Substitutions in a minibinder against a bacterial cobalamin adenosyltransferase

The target, a bacterial cobalamin adenosyltransferase or one domain of it: MKTINQLSISISECESMFVRAIEEAEKQGIGISLCVVDSSGVLKYFGRMDNAPLISIDISRKKAVTAIGFGMSTGEAWHDFIKDDPILNDGVVNIKDFILLGGGSPIVHDGNVIGAIGVSGGHYKQDEECVKAALNEL

The starting 90-residue minibinder: RYERPAREFAASIRDPEEKAAFRAILESAAANEENGDELLKYLVRNQLKYRITGDADVPLRDPKWQELAKSLSPEAQEAVRRLIEVKRRQ

Predicted complex (target, then binder):
Amino acid sequence: MKTINQLSISISECESMFVRAIEEAEKQGIGISLCVVDSSGVLKYFGRMDNAPLISIDISRKKAVTAIGFGMSTGEAWHDFIKDDPILNDGVVNIKDFILLGGGSPIVHDGNVIGAIGVSGGHYKQDEECVKAALNEL
Amino acid sequence: RYERPAREFAASIRDPEEKAAFRAILESAAANEENGDELLKYLVRNQLKYRITGDADVPLRDPKWQELAKSLSPEAQEAVRRLIEVKRRQ
């Protein structure tokens, strides 16, 4: 077998996710940036609310890149995985664009990752809620 | 607690044989009333170490995992061996 097929997220779904995320951001009184990368980690979509802080642009990208690269959400579970483990503790610190802050998640369709999303703009718990909204998981 | 990260991890595995082995272990761990959370935690943690280091034998070097894995179903314990074998071929 010399080739593979790989499903990747559509632009129309990215647009729908952004609409849902900004509805949640408005409920919480925050402005967000949202970044989506495809199943290969390549930038697919970016949206920024007018009131999103400038730093949220790059942080949203790092959250998406981390989530697609490792295949799991950013956030508190990482702390439990790396504490008391010198290999993980030292290893993750040196990975480019790695960020532990919650608000990054793989996008899963039928048991397969098709991309990843990152949201930044509020406290990382608020960013996580915007991700849940984007994924229809509220 | 760790079920969502484990299921995300399973969804990210592209090799069908690796994915099937990982899922078999995950389902046995998730069903384990006594050790489920710890099993899932160490399952994910050992996979992360494999992805960072390239060392397929990480579970064989983890005494805590080895003790926890005794509570997996016999099918899942075979899947642990199969997962190591698949990773060695990568």

Every structure and binding outcome described here was computed, and none was measured in an experiment.

Step 1. We began with p.Lys19Arg/p.Lys49Arg. The binder's Lys19, in helix 2, had hydrogen-bonded to the target's Asn112 and Gly111 backbone. Its Lys49, in helix 3, had rested against the target's Leu88 and formed a salt bridge with Asp85. The variant was a poorer predicted binder, so the starting design remained the parent. Arg49 kept the salt bridge, while Arg19 held Asn112 but lost Gly111. Arginine preserves the charge with a larger, flatter tip that may have fitted less well, though neither substitution could be blamed individually.

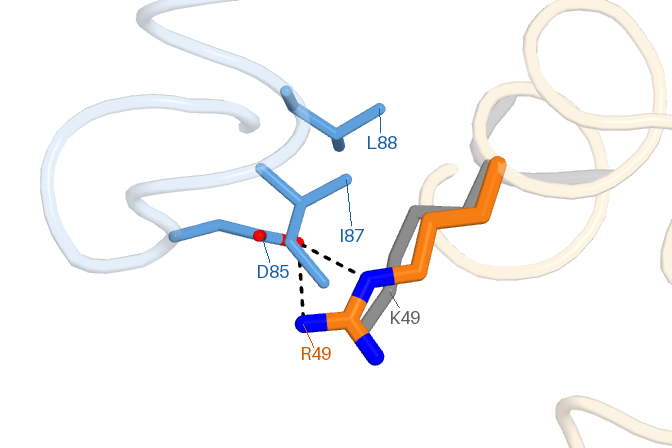
The p.Lys49Arg substitution beside the target's Asp85, Ile87 and Leu88, with the old side chain in gray, the new one in orange and target residues in blue. These views use one predicted model apiece and draw its polar contacts as dashes; the text follows the consensus of the predictions, so the two can differ.

Step 2. Next came p.Arg4Lys, in helix 1, where the arginine had formed a salt bridge with the target's Glu137. Predicted binding was essentially unchanged, and the parent stayed. The lysine gave up the bridge and only grazed the target's Ser73, suggesting that this ion pair had contributed little.

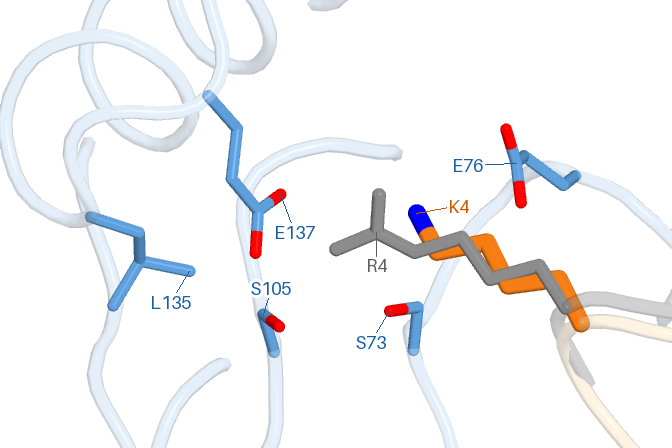
The p.Arg4Lys substitution with the target's Ser73 and Glu137.

Step 3. In p.Tyr2Lys/p.Lys19Asn, the binder's Tyr2, in the opening loop, had hydrogen-bonded to the target's Asp80 and leaned on Phe81. Lys19 had linked to the target's Gly111 and Asn112. The pair was predicted to impair binding severely and was discarded. The binder could no longer be placed reliably, so there were no new contacts to read. Losing an aromatic ring at one site and a long polar reach at another could each have mattered.

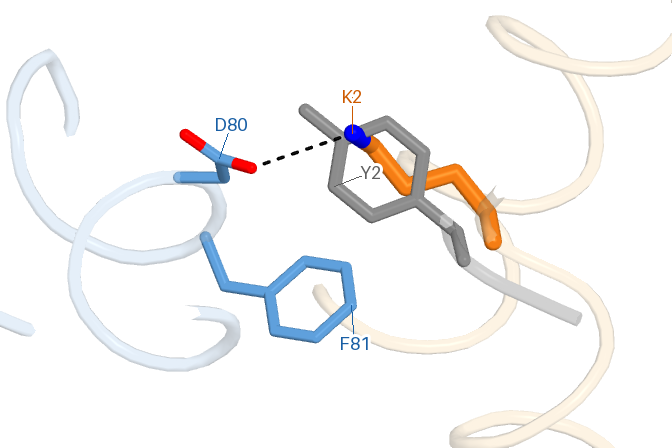
The p.Tyr2Lys substitution near the target's Asp80 and Phe81.

Step 4. Both substitutions in p.Glu8Gly/p.Ser12Asn lay in helix 1. Glu8 had nestled among the target's Met72, Ser73 and Pro106, hydrogen-bonding to Ser73 and its backbone, while Ser12 had brushed the target's Gly71 and Val113. This was a far poorer predicted binder, and it was dropped. No dependable complex emerged. Glycine cannot make glutamate's side-chain bonds and tends to loosen a helix, although the larger asparagine may also have interfered.

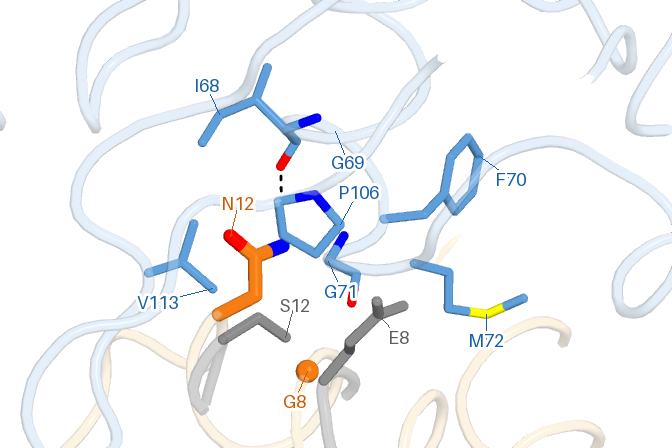
The p.Glu8Gly/p.Ser12Asn substitutions with the target's Gly71, Met72, Pro106 and Val113.

Step 5. The substitution p.Arg14Lys altered a loop arginine that had hydrogen-bonded to the target's Gln6 and Ser39 backbone. It was computed to be about neutral and was not adopted. Lysine made only glancing contact with those partners. Elsewhere, the binder's Val44 reached the target's Met72, and its Arg45 left the target's Leu88. The arginine's hydrogen bonds appeared dispensable.

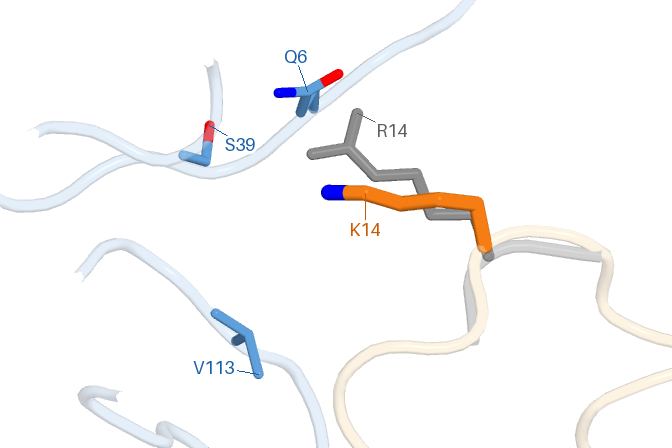
The p.Arg14Lys substitution with the target's Gln6 and Ser39.

Step 6. Then came p.Ala11Leu/p.Val44Arg. Ala11, in helix 1, had sat against the target's Val108 and Asn112, with a backbone-to-backbone hydrogen bond to Val113. Val44, in helix 3, had touched the target's Phe81. The combination was predicted to weaken binding sharply, and the parent stood. The binder's placement became uncertain. Leucine may have crowded a close backbone approach, or arginine may have brought too much bulk and charge to a nonpolar contact.

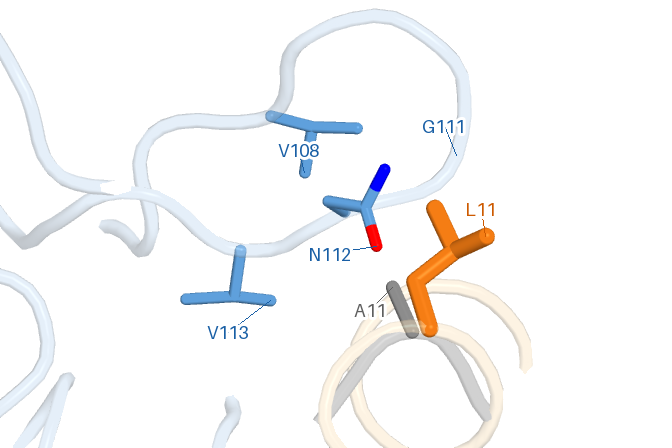
The p.Ala11Leu substitution with the target's Val108, Asn112 and Val113.

Step 7. In p.Arg1Asp/p.Glu8Ala, the binder's terminal Arg1 had no lasting target contact, whereas Glu8 had engaged the target's Met72, Ser73 and Pro106. The pair was computed to be highly unfavorable and was set aside. The model found no trustworthy arrangement. Alanine suits a helix, so this hinted that the glutamate side chain itself mattered, though the charge reversal at position 1 could not be excluded.

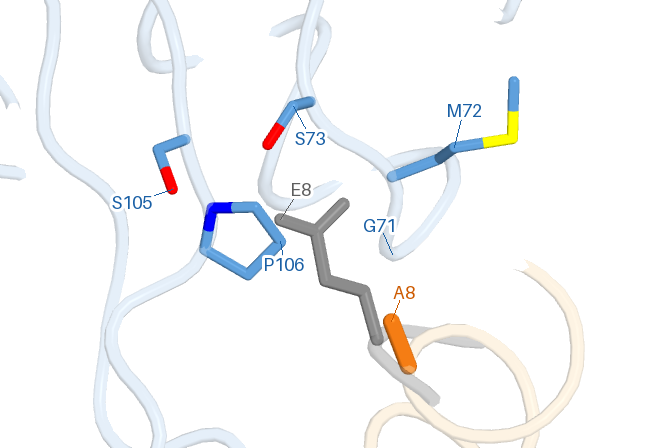
The p.Glu8Ala substitution with the target's Met72, Ser73 and Pro106.

Step 8. The same positions changed in p.Arg1Trp/p.Glu8Gly, replacing the unengaged arginine and the glutamate bonded to the target's Ser73. The result was a much poorer predicted binder, also discarded. Its position on the target was unresolved. Removal of Glu8 was the common thread with steps 4 and 7, making it the likeliest cause, although it was never tested alone.

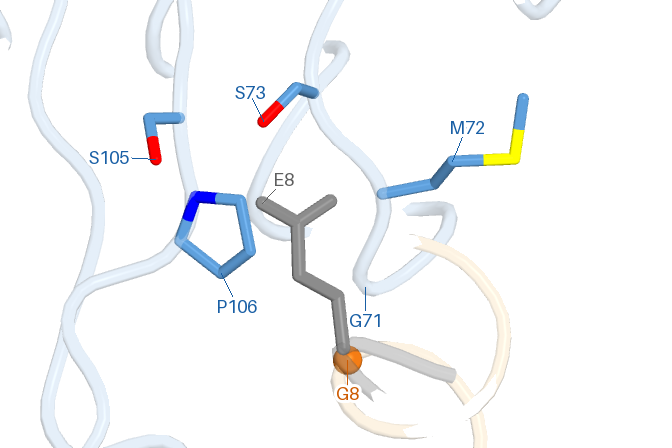
The p.Glu8Gly substitution with the target's Gly71, Met72, Ser73 and Pro106.

Step 9. With p.Phe9Val, a helix 1 side chain became smaller. The phenylalanine had touched the target's Met72, and its backbone had hydrogen-bonded to that of the target's Gly71. The substitution was predicted to improve binding, and this variant became the parent. Valine kept both interactions, while the binder's Lys49 gained contact with the target's Ile87. Less bulk may have let the binder settle more comfortably, but the local contacts did not explain the gain.

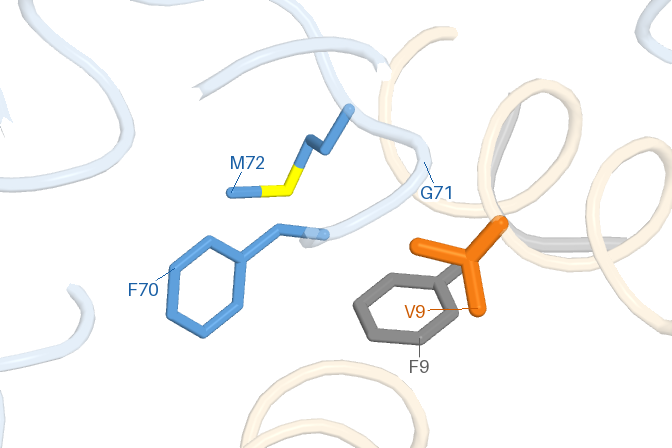
The p.Phe9Val substitution with the target's Phe70, Gly71 and Met72.

Step 10. Three substitutions arrived together in p.Arg4Lys/p.Lys41Phe/p.Ile52Leu. Arg4 had paired with the target's Glu137. In helix 3, Lys41 had touched the target's Phe81, and Ile52 its Phe70 and Ile95. The variant was a better predicted binder, and all three were carried forward. Phe41 lay against the target's Asp80 and Phe81, and Leu52 traded Phe70 for the target's Ile87, Leu88 and Gly91 while keeping Ile95. Lys4 again only skimmed the target's Ser73. Since that substitution had been neutral alone, fuller nonpolar packing along helix 3 was the likely source, though its two substitutions were not separated.

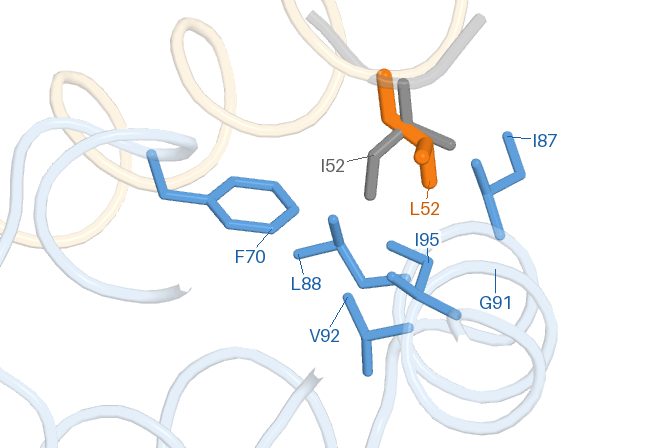
The p.Ile52Leu substitution with the target's Phe70, Ile87, Leu88, Gly91 and Ile95.

Step 11. In p.Arg51Gln, the helix 3 arginine had hydrogen-bonded to the backbone of the target's Phe70. Predicted binding hardly moved, and the parent was retained. Glutamine made only faint contact with Phe70, and the binder's Leu52 slipped off the target's Ile87. Neither lost interaction seemed essential.

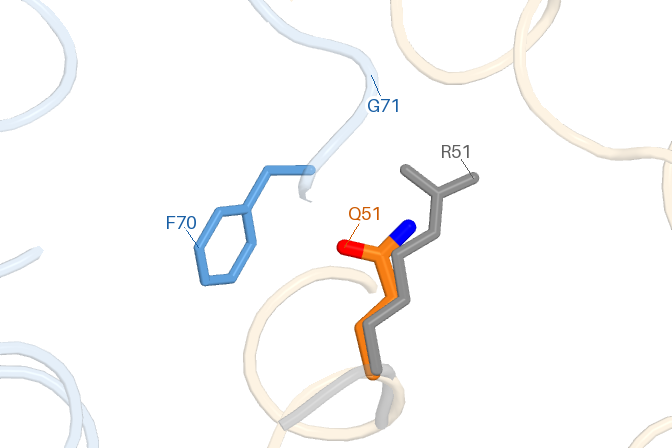
The p.Arg51Gln substitution with the target's Phe70 and Gly71.

Step 12. The substitution p.Val9Ile added a carbon to the residue that had touched the target's Met72 and bonded to its Gly71 backbone. The variant was a comparable predicted binder, so valine stayed. Isoleucine preserved both interactions, although the binder's Ser12 lost contact with Gly71. The site apparently accepted either branched side chain.

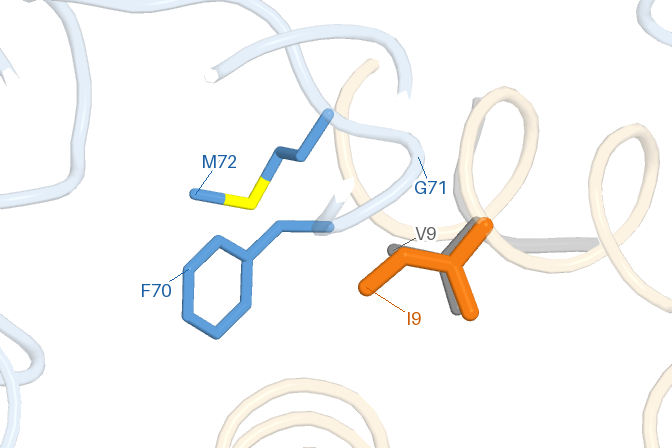
The p.Val9Ile substitution with the target's Gly71 and Met72.

Step 13. Next was p.Arg1His/p.Pro59Met/p.Ile84Val. In this parent, Arg1 had formed a salt bridge with the target's Asp80. The binder's Pro59, in a loop, and Ile84, in helix 5, had no persistent target contact. The set was computed to be roughly neutral and was not kept. None of the new residues engaged the target, suggesting that the terminal salt bridge was worth little.

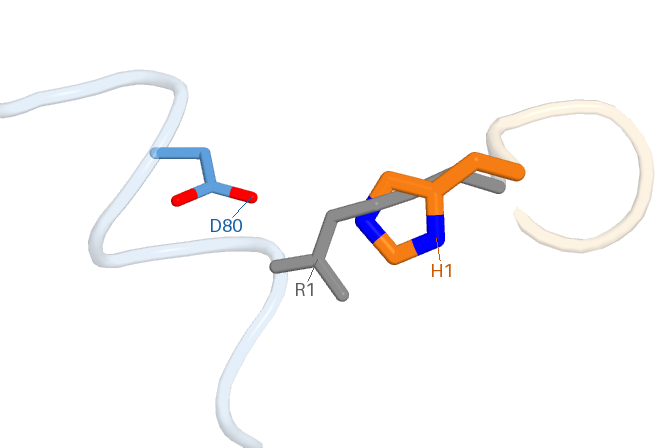
The p.Arg1His substitution with the target's Asp80.

Step 14. In p.Ser12Glu/p.Lys19Leu/p.Arg51Asn, Ser12 had by now settled against the target's Gly71 and Val113. Lys19 had hydrogen-bonded to the target's Gly111 and Asn112, and Arg51 to its Phe70 backbone. The trio was predicted to weaken binding greatly and was rejected. Glu12 kept only Gly71, while Leu19 and Asn51 disengaged. The binder's Tyr2 gained the target's Ala77, but its Val9 lost the target's Gly71 and Met72, and its Ala11 lost Val108. Because the Arg51 bond had seemed expendable, the likelier causes were crowding of helix 1 by glutamate and the loss of lysine's hydrogen bonds.

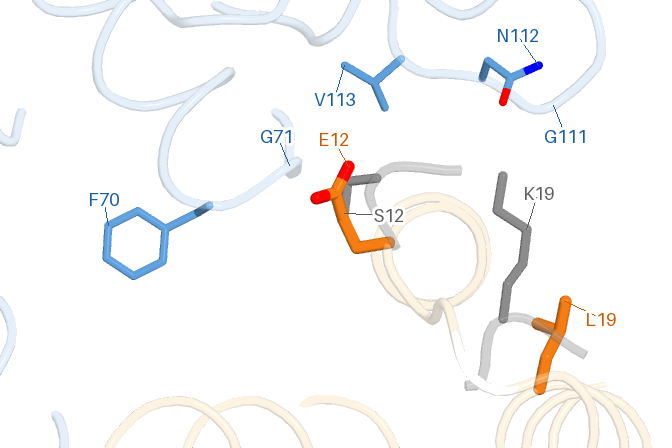
The p.Ser12Glu/p.Lys19Leu substitutions with the target's Gly71, Gly111, Asn112 and Val113.

Step 15. Helix 3 carried all of p.Arg45His/p.Leu48Lys/p.Leu52Met. Arg45 had formed a salt bridge with the target's Asp85 and touched its Phe81 and Leu88. Leu48 had sat among the target's Phe70, Met72, Trp78, Phe81 and Leu88, and Leu52 against its Ile87, Leu88, Gly91 and Ile95. Together, the substitutions were computed to be strongly unfavorable, leaving the parent in place. His45 kept only Asp85, now through a hydrogen bond, Lys48 kept Met72 and Trp78, and Met52 kept Leu88. The binder's Ser12 also lost its contacts. Placing a charge in the hydrophobic cluster was plausibly costly, but packing thinned at every substituted position.

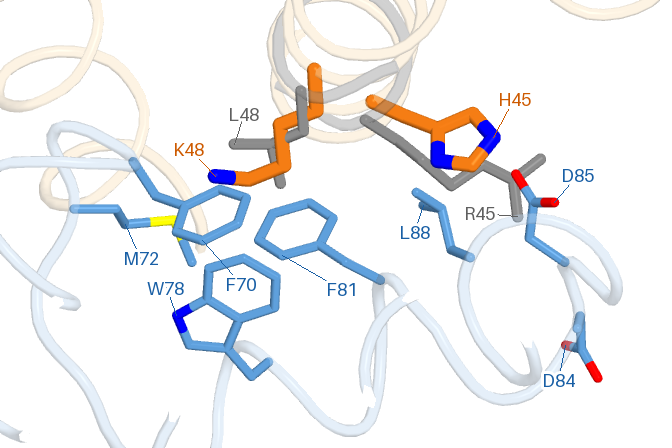
The p.Leu48Lys/p.Arg45His substitutions with the target's Met72, Trp78, Phe81, Asp85 and Leu88.

Step 16. The pair p.Arg1Asn/p.Gln47Met replaced the arginine bridging to the target's Asp80 and a helix 3 glutamine with no regular target contact. It was predicted to strengthen binding and gave the next parent. Neither new residue held on to the target, and the binder's Val9 lost contact with the target's Met72. The contacts offered no explanation, and the gain could not be assigned to either substitution.

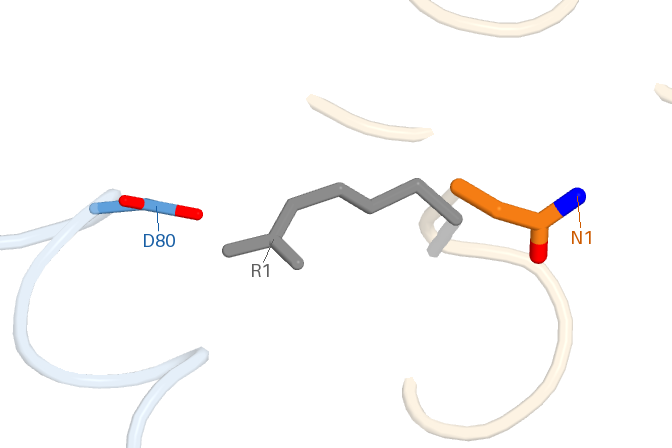
The p.Arg1Asn substitution with the target's Asp80.

Step 17. With p.Phe41Ile, a branched chain replaced the ring that had rested on the target's Asp80 and Phe81. This was a poorer predicted binder, so phenylalanine stayed. Isoleucine touched the same residues, but the binder's Arg45 lost the target's Phe81 and its salt bridge with Asp85, and Leu52 lost the target's Ile87. A new bridge from the binder's Lys4 to the target's Glu137, and contacts from Val9 and Val44 to the target's Met72, did not compensate. The broad ring may have helped seat helix 3.

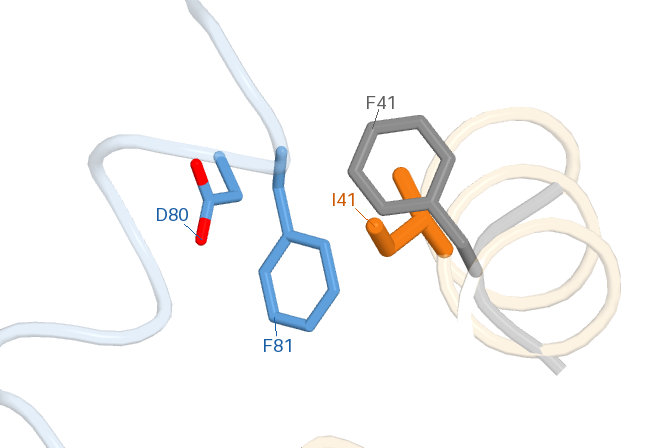
The p.Phe41Ile substitution with the target's Asp80 and Phe81.

Step 18. The substitution p.Lys49Ala shortened a lysine that had lain across the target's Ile87 and Leu88 and formed a salt bridge with its Asp85. It was predicted to impair binding and was not adopted. Alanine scarcely reached Leu88. The binder's Leu52 exchanged the target's Ile87 for Phe70, and Val9 regained the target's Met72. Lysine probably served twice here, with its carbon chain covering nonpolar surface and its charged tip meeting the acid.

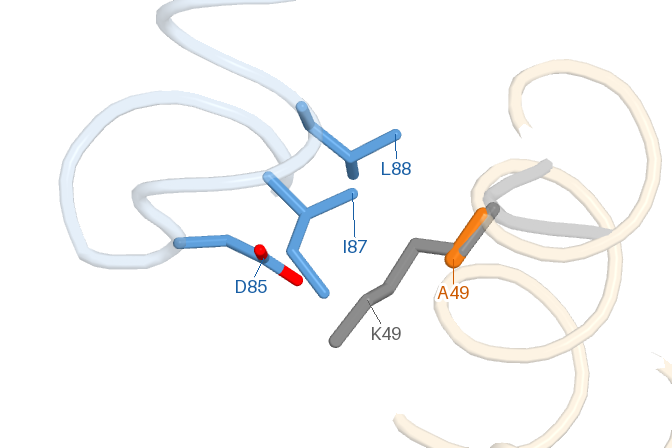
The p.Lys49Ala substitution with the target's Asp85, Ile87 and Leu88.

Step 19. In p.Ala11Gly/p.Leu48Glu, Ala11 had fitted against the target's Val108, Asn112 and Val113 backbone, and Leu48 had occupied the hydrophobic cluster around the target's Trp78 and Phe81. The variant was a dramatically poorer predicted binder, and the parent was kept. No credible bound arrangement was found. As in step 15, burying a charge at position 48 was a likely cost, though glycine may also have destabilized helix 1.

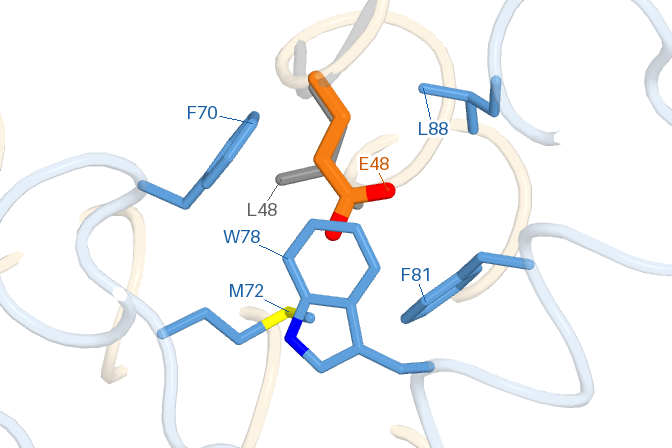
The p.Leu48Glu substitution, with the variant laid onto the parent's pose, among the target's Phe70, Met72, Trp78, Phe81 and Leu88.

The best design overall came from step 16 and carried p.Arg1Asn/p.Arg4Lys/p.Phe9Val/p.Lys41Phe/p.Gln47Met/p.Ile52Leu. It was a far better predicted binder than the starting design, with a confidently modelled interface.

Its sequence: NYEKPAREVAASIRDPEEKAAFRAILESAAANEENGDELLFYLVRNMLKYRLTGDADVPLRDPKWQELAKSLSPEAQEAVRRLIEVKRRQ

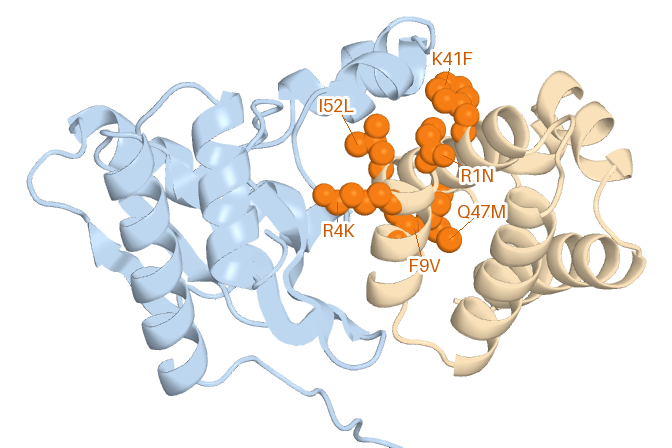
The whole final complex, with the target in pale blue, the binder in pale orange and the side chains that differ from the start as orange spheres.

Taken together, the predictions favored a binder whose helix 3 covered the target's hydrophobic patch, with leucine at position 48 among the target's Phe70, Met72, Trp78, Phe81 and Leu88, and leucine at 52 reaching its Ile87 and Ile95. They preferred phenylalanine to isoleucine at 41, beside the target's Phe81. Long, positively charged side chains, the binder's Arg45 and Lys49, suited the edge of the patch at the target's Asp85.

Along helix 1, the predictions favored glutamate at 8 for the target's Ser73, valine or isoleucine at 9, and the small Ala11 and Ser12 near the target's Val113. The binder's Tyr2 and Lys19 also seemed worth keeping, whereas its arginines at 1, 4, 14 and 51 were replaceable. The predictions argued against shortening Lys49, removing Glu8, enlarging positions 11 or 12, or putting charge at 44 or 48. Of those warnings, only the one for Lys49 rested on a substitution tested alone.